Reading a nanobody interface with bacterial acylphosphatase

The surface this nanobody covers on bacterial acylphosphatase is an arginine-rich beta strand and the helix beside it. A strand can offer backbone hydrogen bonds to a partner, while each arginine offers both a charged tip and a long stem to lie against.

The target sequence is: MNARAVREYALIEGEVQGVGFRWFVRSCALRFSLTGWVRNRCDGAVELEAQGEPAALEAFFELVREGPRFAEVRSLTRRRVGIESGYHFEIVF

The starting nanobody is: QVQLVESGGGLVQAGGSLRLSCAASGSSISDYVMGWYRQAPGKQRELVAAIFFGGGTYYADSVKGRFTISRGNAKNTVYLQMNSLSVEDTAVYYCAAAEFYTLLGGRLKRLWPYWGQGTQVTVSS

Predicted complex (target, then binder):
């Protein structure tokens, strides 16, 4: 597990709250062994940080762009951020 | 902050090839989305190619199959290999960088805060 992990912040806009989006994101993150967090914003967006292998992050974001049933992802913004220690992917309320 | 310097432009005959280089300093290019733009006289700048954090790429339809963007991380340099050039490819080519990018309805929409000064490519018939 000494591959170069990377960490990204993402902002997801669209019809993304109230449709199980955060639970979908956590499920995808666990599938790809990513650490980080996801939360709803008060402006209706969902934001997250995810850390792991670069290829795993790309696969994760492909699923996030599709979203769960009844979601509509209109905009996805991604930014590299600094690595943080941690072993979990959490939904933050 | 990143500073960008393009090189490799010049005069080339139609059907020929050129490789453009964009040397970066001040920061690692692996932390940036990198792009190549071009601007012909009297026209707006247009995005030609981009390379994203994970190595994914984007190409304008007019250059697909002919142009290839790549990274040389050891030299902190981004390249644009241009093959099968035609007169329509004549333009000033600019390297650009951004710390983030946005996909809006599947289209790349981004603010590019960092630009090189450009390198001229002239394709003669």
């Amino acid at each position: 597990m000494n591959a170069r992990a990377v960490r990204e912040y993402a902002l997801i806009e669209g019809e993304v709250q109230g449709v199980g989006f955060r639970w979908f994101v956590r499920s995808c993150a666990l599938r790809f062994s990513l650490t980080g967090w996801v939360r709803n914003r008060c402006d209706g967006a969902v934001e997250l940080e995810a850390q792991g292998e670069p290829a795993a992050l790309e696969a994760f974001f492909e699923l996030v762009r599709e979203g769960p049933r009844f979601a509509e992802v209109r905009s996805l913004t991604r930014r590299r951020v600094g690595i943080e220690s941690g072993y979990h992917f959490e939904i933050v309320f | 902050q990143v500073q960008l310097v393009e090189s490799g432009g010049g005069l080339v005959q139609a059907g020929g090839s050129l490789r453009l280089s964009c040397a970066a300093s001040g920061s690692s290019i692996s932390d940036y989305v990198m792009g190549w733009y071009r601007q012909a006289p009297g026209k707006q700048r247009e995005l030609v190619a981009a390379i994203f954090f994970g190595g994914g790429t984007y190409y304008a339809d007019s250059v697909k199959g002919r142009f290839t963007i790549s990274r040389g991380n050891a030299k902190n340099t981004v390249y644009l290999q241009m093959n099968s050039l035609s007169v329509e490819d004549t333009a000033v080519y600019y390297c650009a960088a951004a710390e983030f990018y946005t996909l809006l309805g599947g289209r790349l929409k981004r603010l590019w805060p960092y630009w090189g000064q450009g390198t001229q490519v002239t394709v003669s018939s």

All structures and binding changes here are computational predictions, not observations. Residues are numbered sequentially along each chain, without an antibody numbering scheme.

At the start, the binder's CDR3 loop follows the target strand, with Y101, L103 and G105 bonding backbone to backbone with the target's R78, L76 and R74, respectively. Binder F100 and, from CDR2, F53 rest against target R79, while S30 and D31 of CDR1 engage target R80. Each mutant is made from the best design so far, called the baseline. All mutations are in the binder.

Does T102->Q make this binder stickier to the target? No, it is predicted to be less sticky. Threonine hydrogen bonds to target T77, whereas the glutamine mutant cannot be placed reliably. The longer, more flexible side chain may fit poorly so close to the strand. The starting design remains the baseline.

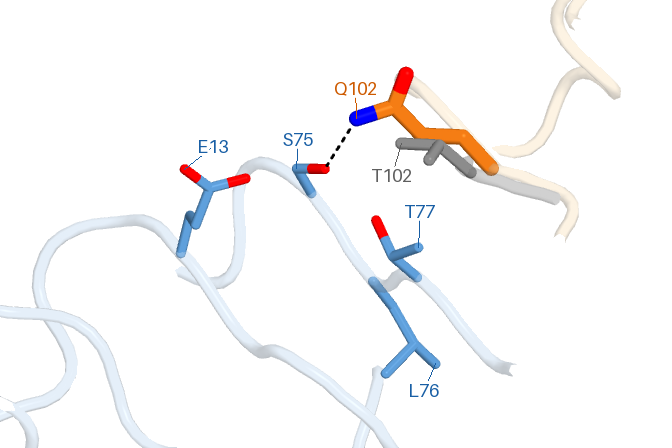
T102->Q near target S75, L76 and T77, with the old side chain gray, the new one orange and target residues blue. Dashes in these pictures mark polar contacts in a single prediction; the text goes by what most predictions agree on, which may be fewer bonds.

Can you tell whether S30->E with L104->S damages the interface? No damage is predicted; binding likely benefits. Leucine only grazed target R74 and S75, while the small, polar serine hydrogen bonds to the R74 backbone. Binder position 30, meanwhile, loses its backbone hydrogen bond to target R80. Neither mutation can be credited alone, and both enter the baseline.

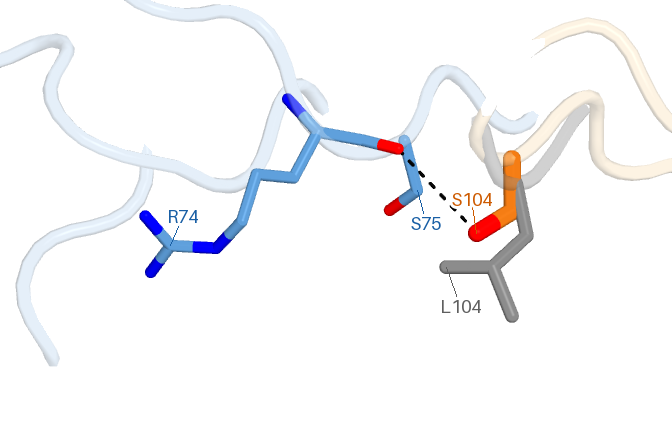
L104->S beside target R74 and S75.

Where does the mutant with D31->E, T102->W and L103->T land relative to the baseline? Far below it, in the prediction. The original residues provide a salt bridge to target R80, a hydrogen bond to target T77 and packing against target R65. No dependable pose emerges, so the cost cannot be divided among them.

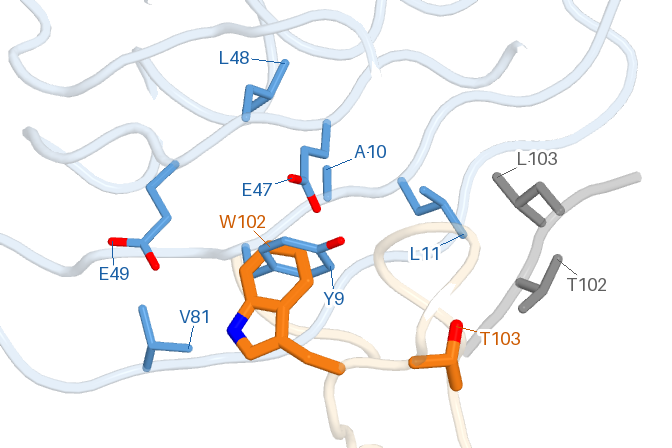
T102->W and L103->T laid onto the earlier pose, with target Y9, L11 and E49 among the residues drawn.

Judge F53->Q with G54->K: does binding drop? Yes, predicted binding drops sharply. Binder F53 lies across target R78, R79 and R80, and G54 brushes target E58. The mutant's placement is uncertain, but losing a flat ring and adding a long, positive side chain near those arginines could both hurt.

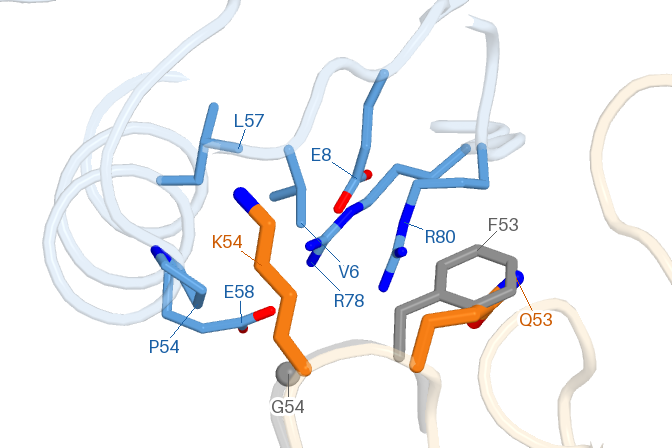
F53->Q and G54->K laid onto the earlier pose, near target E58, R78 and R80.

Suppose someone claims that G54->L with T102->V makes a better binder: do you agree? The prediction disagrees; it binds worse. Valine has threonine's shape but lacks the hydroxyl that can bond to target T77, and leucine may crowd the target helix near E58. Without a reliable pose, both explanations are tentative.

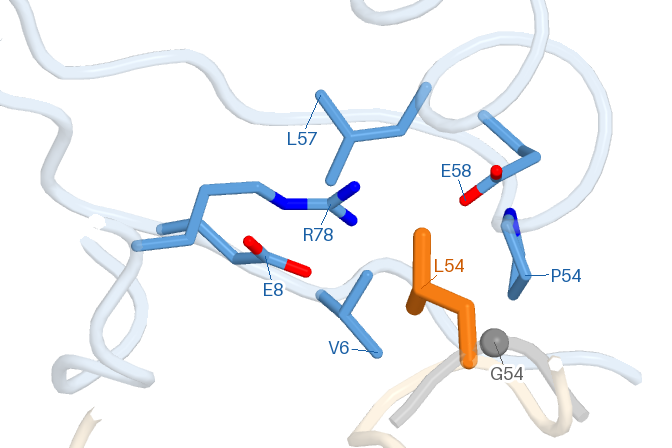
G54->L near target P54, L57 and E58.

Is binding enhanced by F100->G with Y101->F? No, it is predicted to be essentially unaltered. Glycine gives up the packing against target R79. Phenylalanine loses tyrosine's side-chain hydrogen bond to target R78 but keeps the packing and backbone bond. The mutations could each be neutral or could cancel, and the baseline stays.

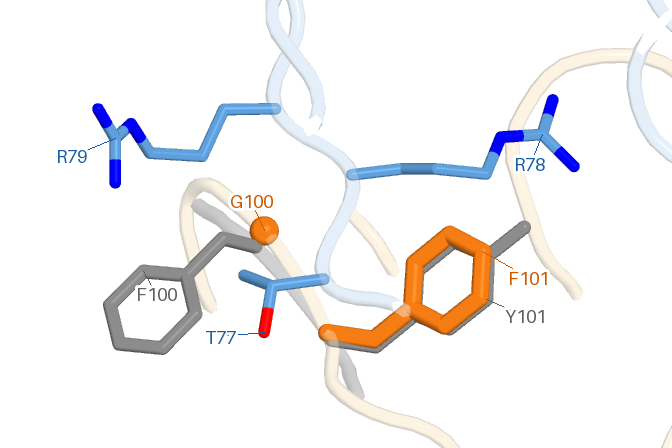
F100->G and Y101->F beside target T77, R78 and R79.

Does S104->I make the binder stickier? No, it is modelled as about equally sticky, so serine stays. Isoleucine loses the hydrogen bond to the target's R74 backbone and only skims R74 and S75, which suggests that this bond is dispensable.

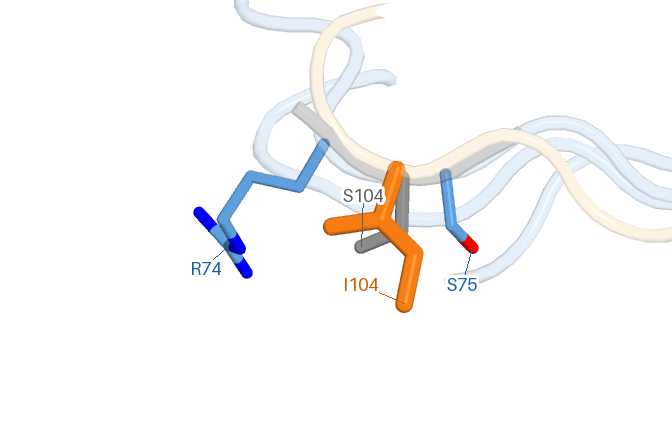
S104->I beside target R74 and S75.

Would you say that Y101->N with L103->V damages the interface? Yes, predicted binding suffers badly. Tyrosine and leucine lean on target R78 and R65 while their backbones pair with the strand. The mutant has no trustworthy pose; perhaps shorter side chains cannot supply the packing that supports this pairing.

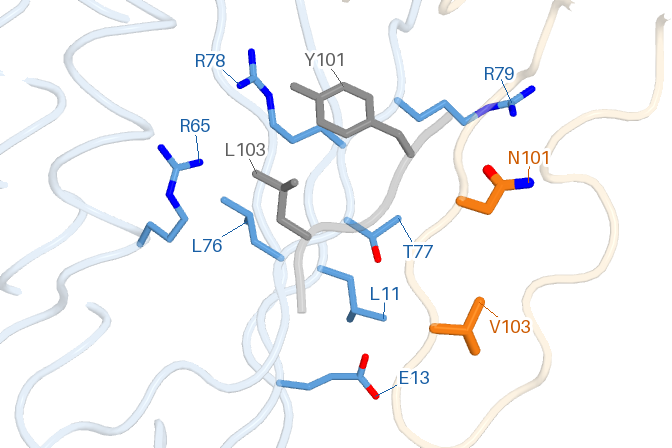
Y101->N and L103->V laid onto the earlier pose, near target R65, L76 and R78.

Where does E99->D with Y101->D land against the baseline? It is computed to fall far below. Binder E99 only brushes target R79 and R80, while Y101 lies against target R78. Aspartates might seem suited to arginines, yet the model finds no settled arrangement. Negative charge may be a poor substitute for the ring.

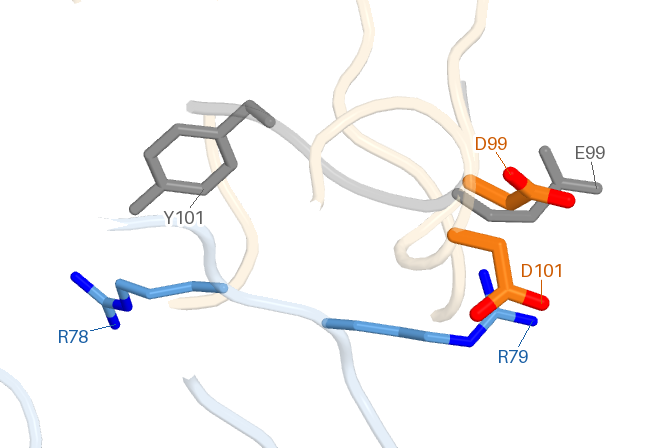
E99->D and Y101->D laid onto the earlier pose, near target R78 and R79.

Judge E30->R, Y101->L and T102->H together: does binding drop? Yes, the predicted drop is large. The mutations put a positive charge near target R80, remove the ring on target R78 and replace the threonine bonded to target T77. Any of these could matter, and the new contacts are uncertain.

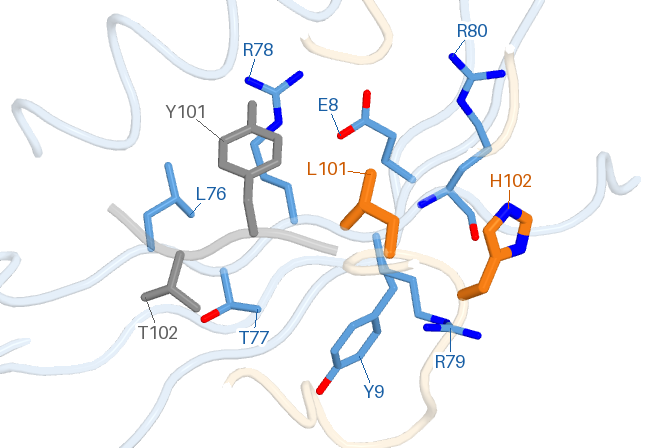
Y101->L and T102->H laid onto the earlier pose, near target T77, R78 and R79.

The claim is that T102->Y with L103->T beats the baseline: agree or disagree? Disagree; it is expected to bind far worse. No reliable pose is found. Tyrosine may be too bulky beside target T77, and threonine too short to replace leucine against target R65.

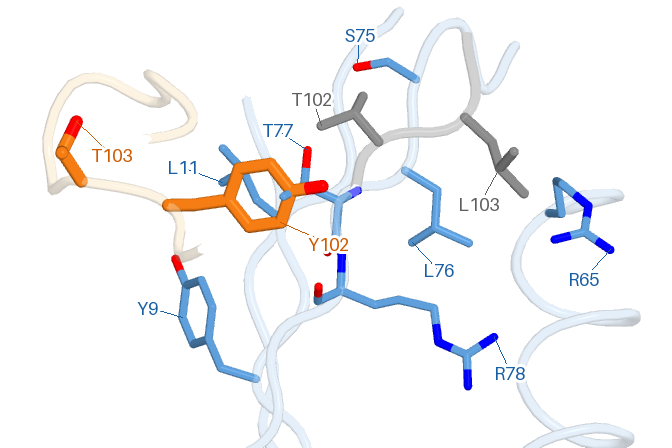
T102->Y and L103->T laid onto the earlier pose, near target R65, L76 and T77.

Is binding enhanced by G54->R with Y101->T? No, predicted binding is greatly diminished. Arginine could in principle pair with target E58, which glycine hardly reaches, but no convincing pose supports that. Crowding at the helix and loss of the ring on target R78 are both plausible costs.

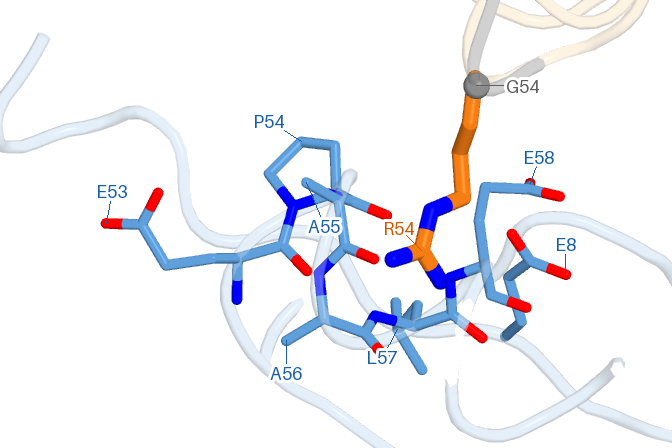
G54->R laid onto the earlier pose, near target P54, L57 and E58.

Does D31->G make the binder stickier? No, it is about equally sticky in the model, and aspartate stays. Its salt bridge to target R80 gives way to a glancing contact. The pair may contribute little, as is common when water competes for charged groups.

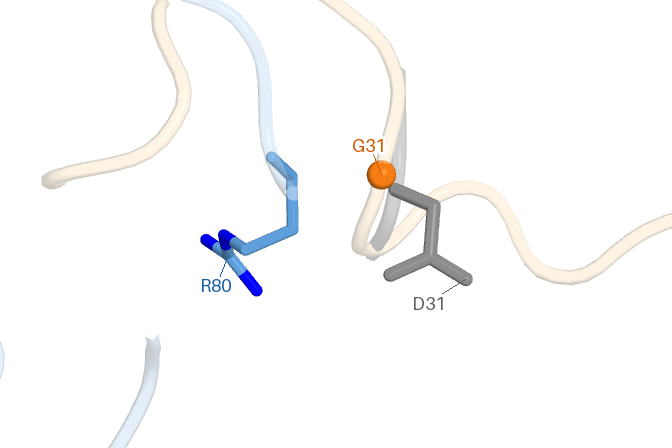
D31->G beside target R80.

Can you tell whether E30->S, G54->A and R110->A together damage the interface? No, they are predicted to benefit binding. Serine restores the backbone hydrogen bond to target R80, and A54 sets its small methyl group against target P54 and E58. Binder F53 also gains packing against target E8, and binder E99 a salt bridge to target R79. Position 110 has no lasting target contact before or after. The contributions cannot be separated, and all three mutations join the baseline.

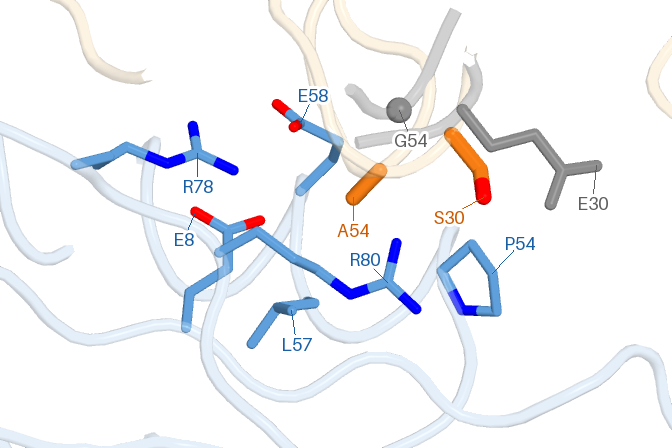
G54->A and E30->S with target P54, E58 and R80.

Where does G56->T with G105->A land relative to this baseline? Below it, by prediction. Before and after, these positions only graze target E58 and R74, respectively. Elsewhere, however, binder A54 loses its packing against target P54, and binder L103 against target R65. One or both glycines may allow loop shapes that seat those neighbours.

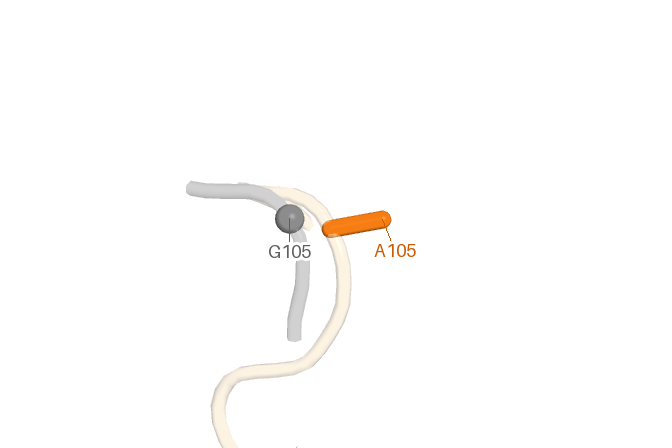
G105->A, with no target residue close enough to be drawn.

Judge S104->I on the present baseline: does binding drop? No, predicted binding holds steady. Serine's bond to the target R74 backbone and its packing against target S75 give way to light contacts, apparently at little cost. Serine is kept.

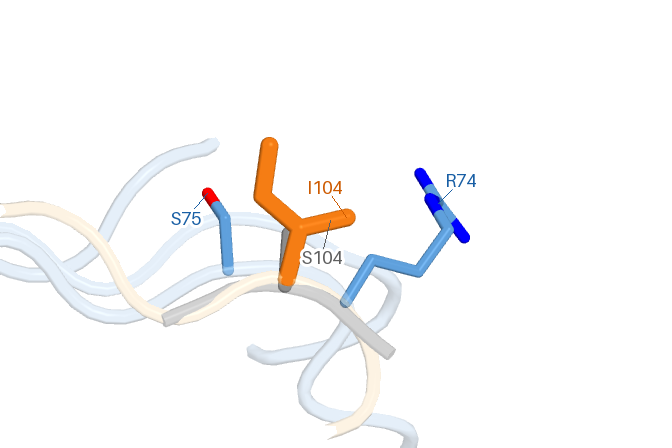
S104->I near target R74 and S75.

Would you agree that S104->R makes a better binder than the baseline? The model disagrees; it is about equal. Arginine keeps the packing against target S75 but loses the bond to target R74, while the binder's G56 backbone gains a hydrogen bond to target E58. Position 104 seems tolerant, and the baseline is unchanged.

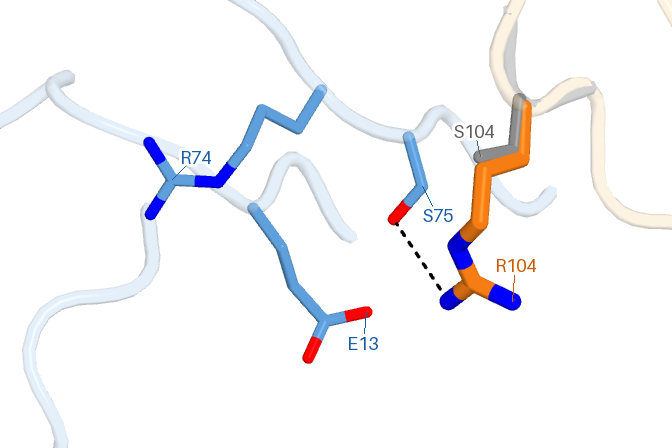
S104->R near target E13, R74 and S75.

Is binding enhanced by Y101->F alone? Yes, predicted binding is greatly enhanced, and the mutant becomes the baseline. The packing and backbone bond with target R78 persist, the side-chain hydrogen bond goes, and the binder's G56 backbone bonds to target E58. That new bond also appeared with S104->R without benefit, so the contacts do not explain the size of the gain. Perhaps the hydroxyl costs more to strip of water than its bond repays. Earlier, F100->G may have masked the advantage, though the baseline also differed.

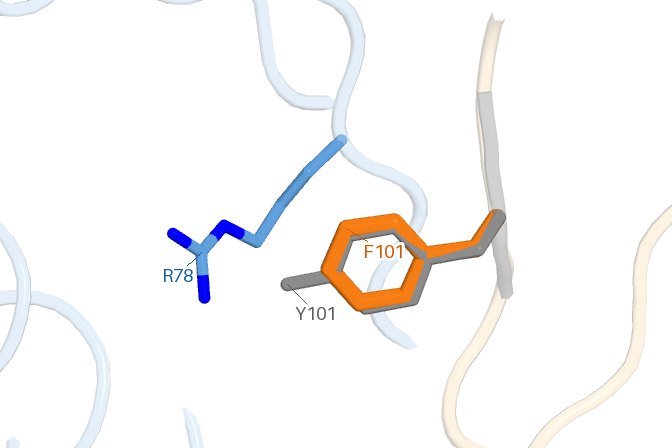
Y101->F beside target R78.

Does D31->E make the binder stickier? No, it is predicted to be about equally sticky, and aspartate remains. Glutamate keeps the charge but loses the salt bridge to target R80, again suggesting that this bridge adds little.

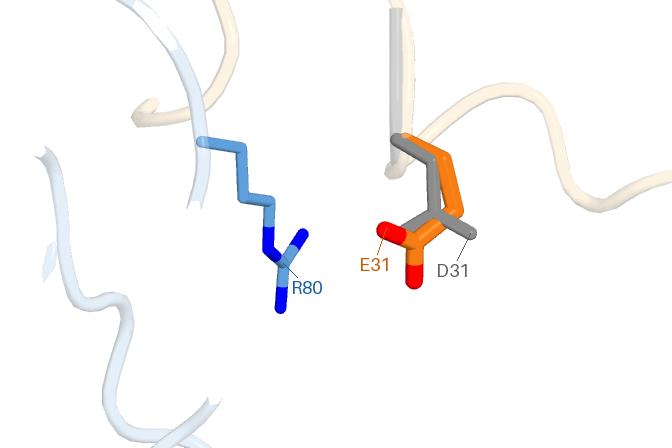
D31->E beside target R80.

The best design overall carries G54->A, Y101->F, L104->S and R110->A. It is predicted to bind far better than the start, with a confidently modelled interface.

Its sequence is: QVQLVESGGGLVQAGGSLRLSCAASGSSISDYVMGWYRQAPGKQRELVAAIFFAGGTYYADSVKGRFTISRGNAKNTVYLQMNSLSVEDTAVYYCAAAEFFTLSGGRLKALWPYWGQGTQVTVSS

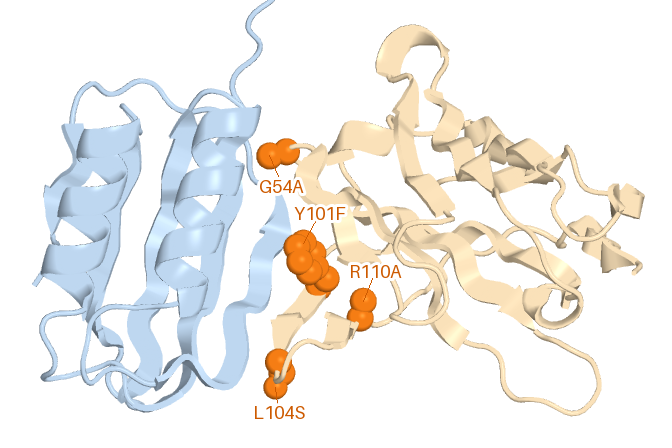
The final complex, with the target pale blue, the binder pale orange and side chains that differ from the start as orange spheres.

For this target, the predictions favor a CDR3 that pairs its backbone with the strand and lays nonpolar side chains against the arginines. That means phenylalanine at binder position 101 on target R78, a compact threonine at 102 bonded to target T77, and leucine at 103 reaching target R65, with F100 perhaps helping on target R79. In CDR2 they favor an aromatic ring at 53 across the target's arginines and a small alanine at 54 against its helix. Of these preferences, only those at 101 and 102 rest on single mutations.

Binder positions 31 and 104 tolerate quite different side chains. The predictions disfavor combinations that remove the ring at 53 or 101, enlarge 102, shorten 103, put a large residue at 54, or replace the glycines at 56 and 105 together.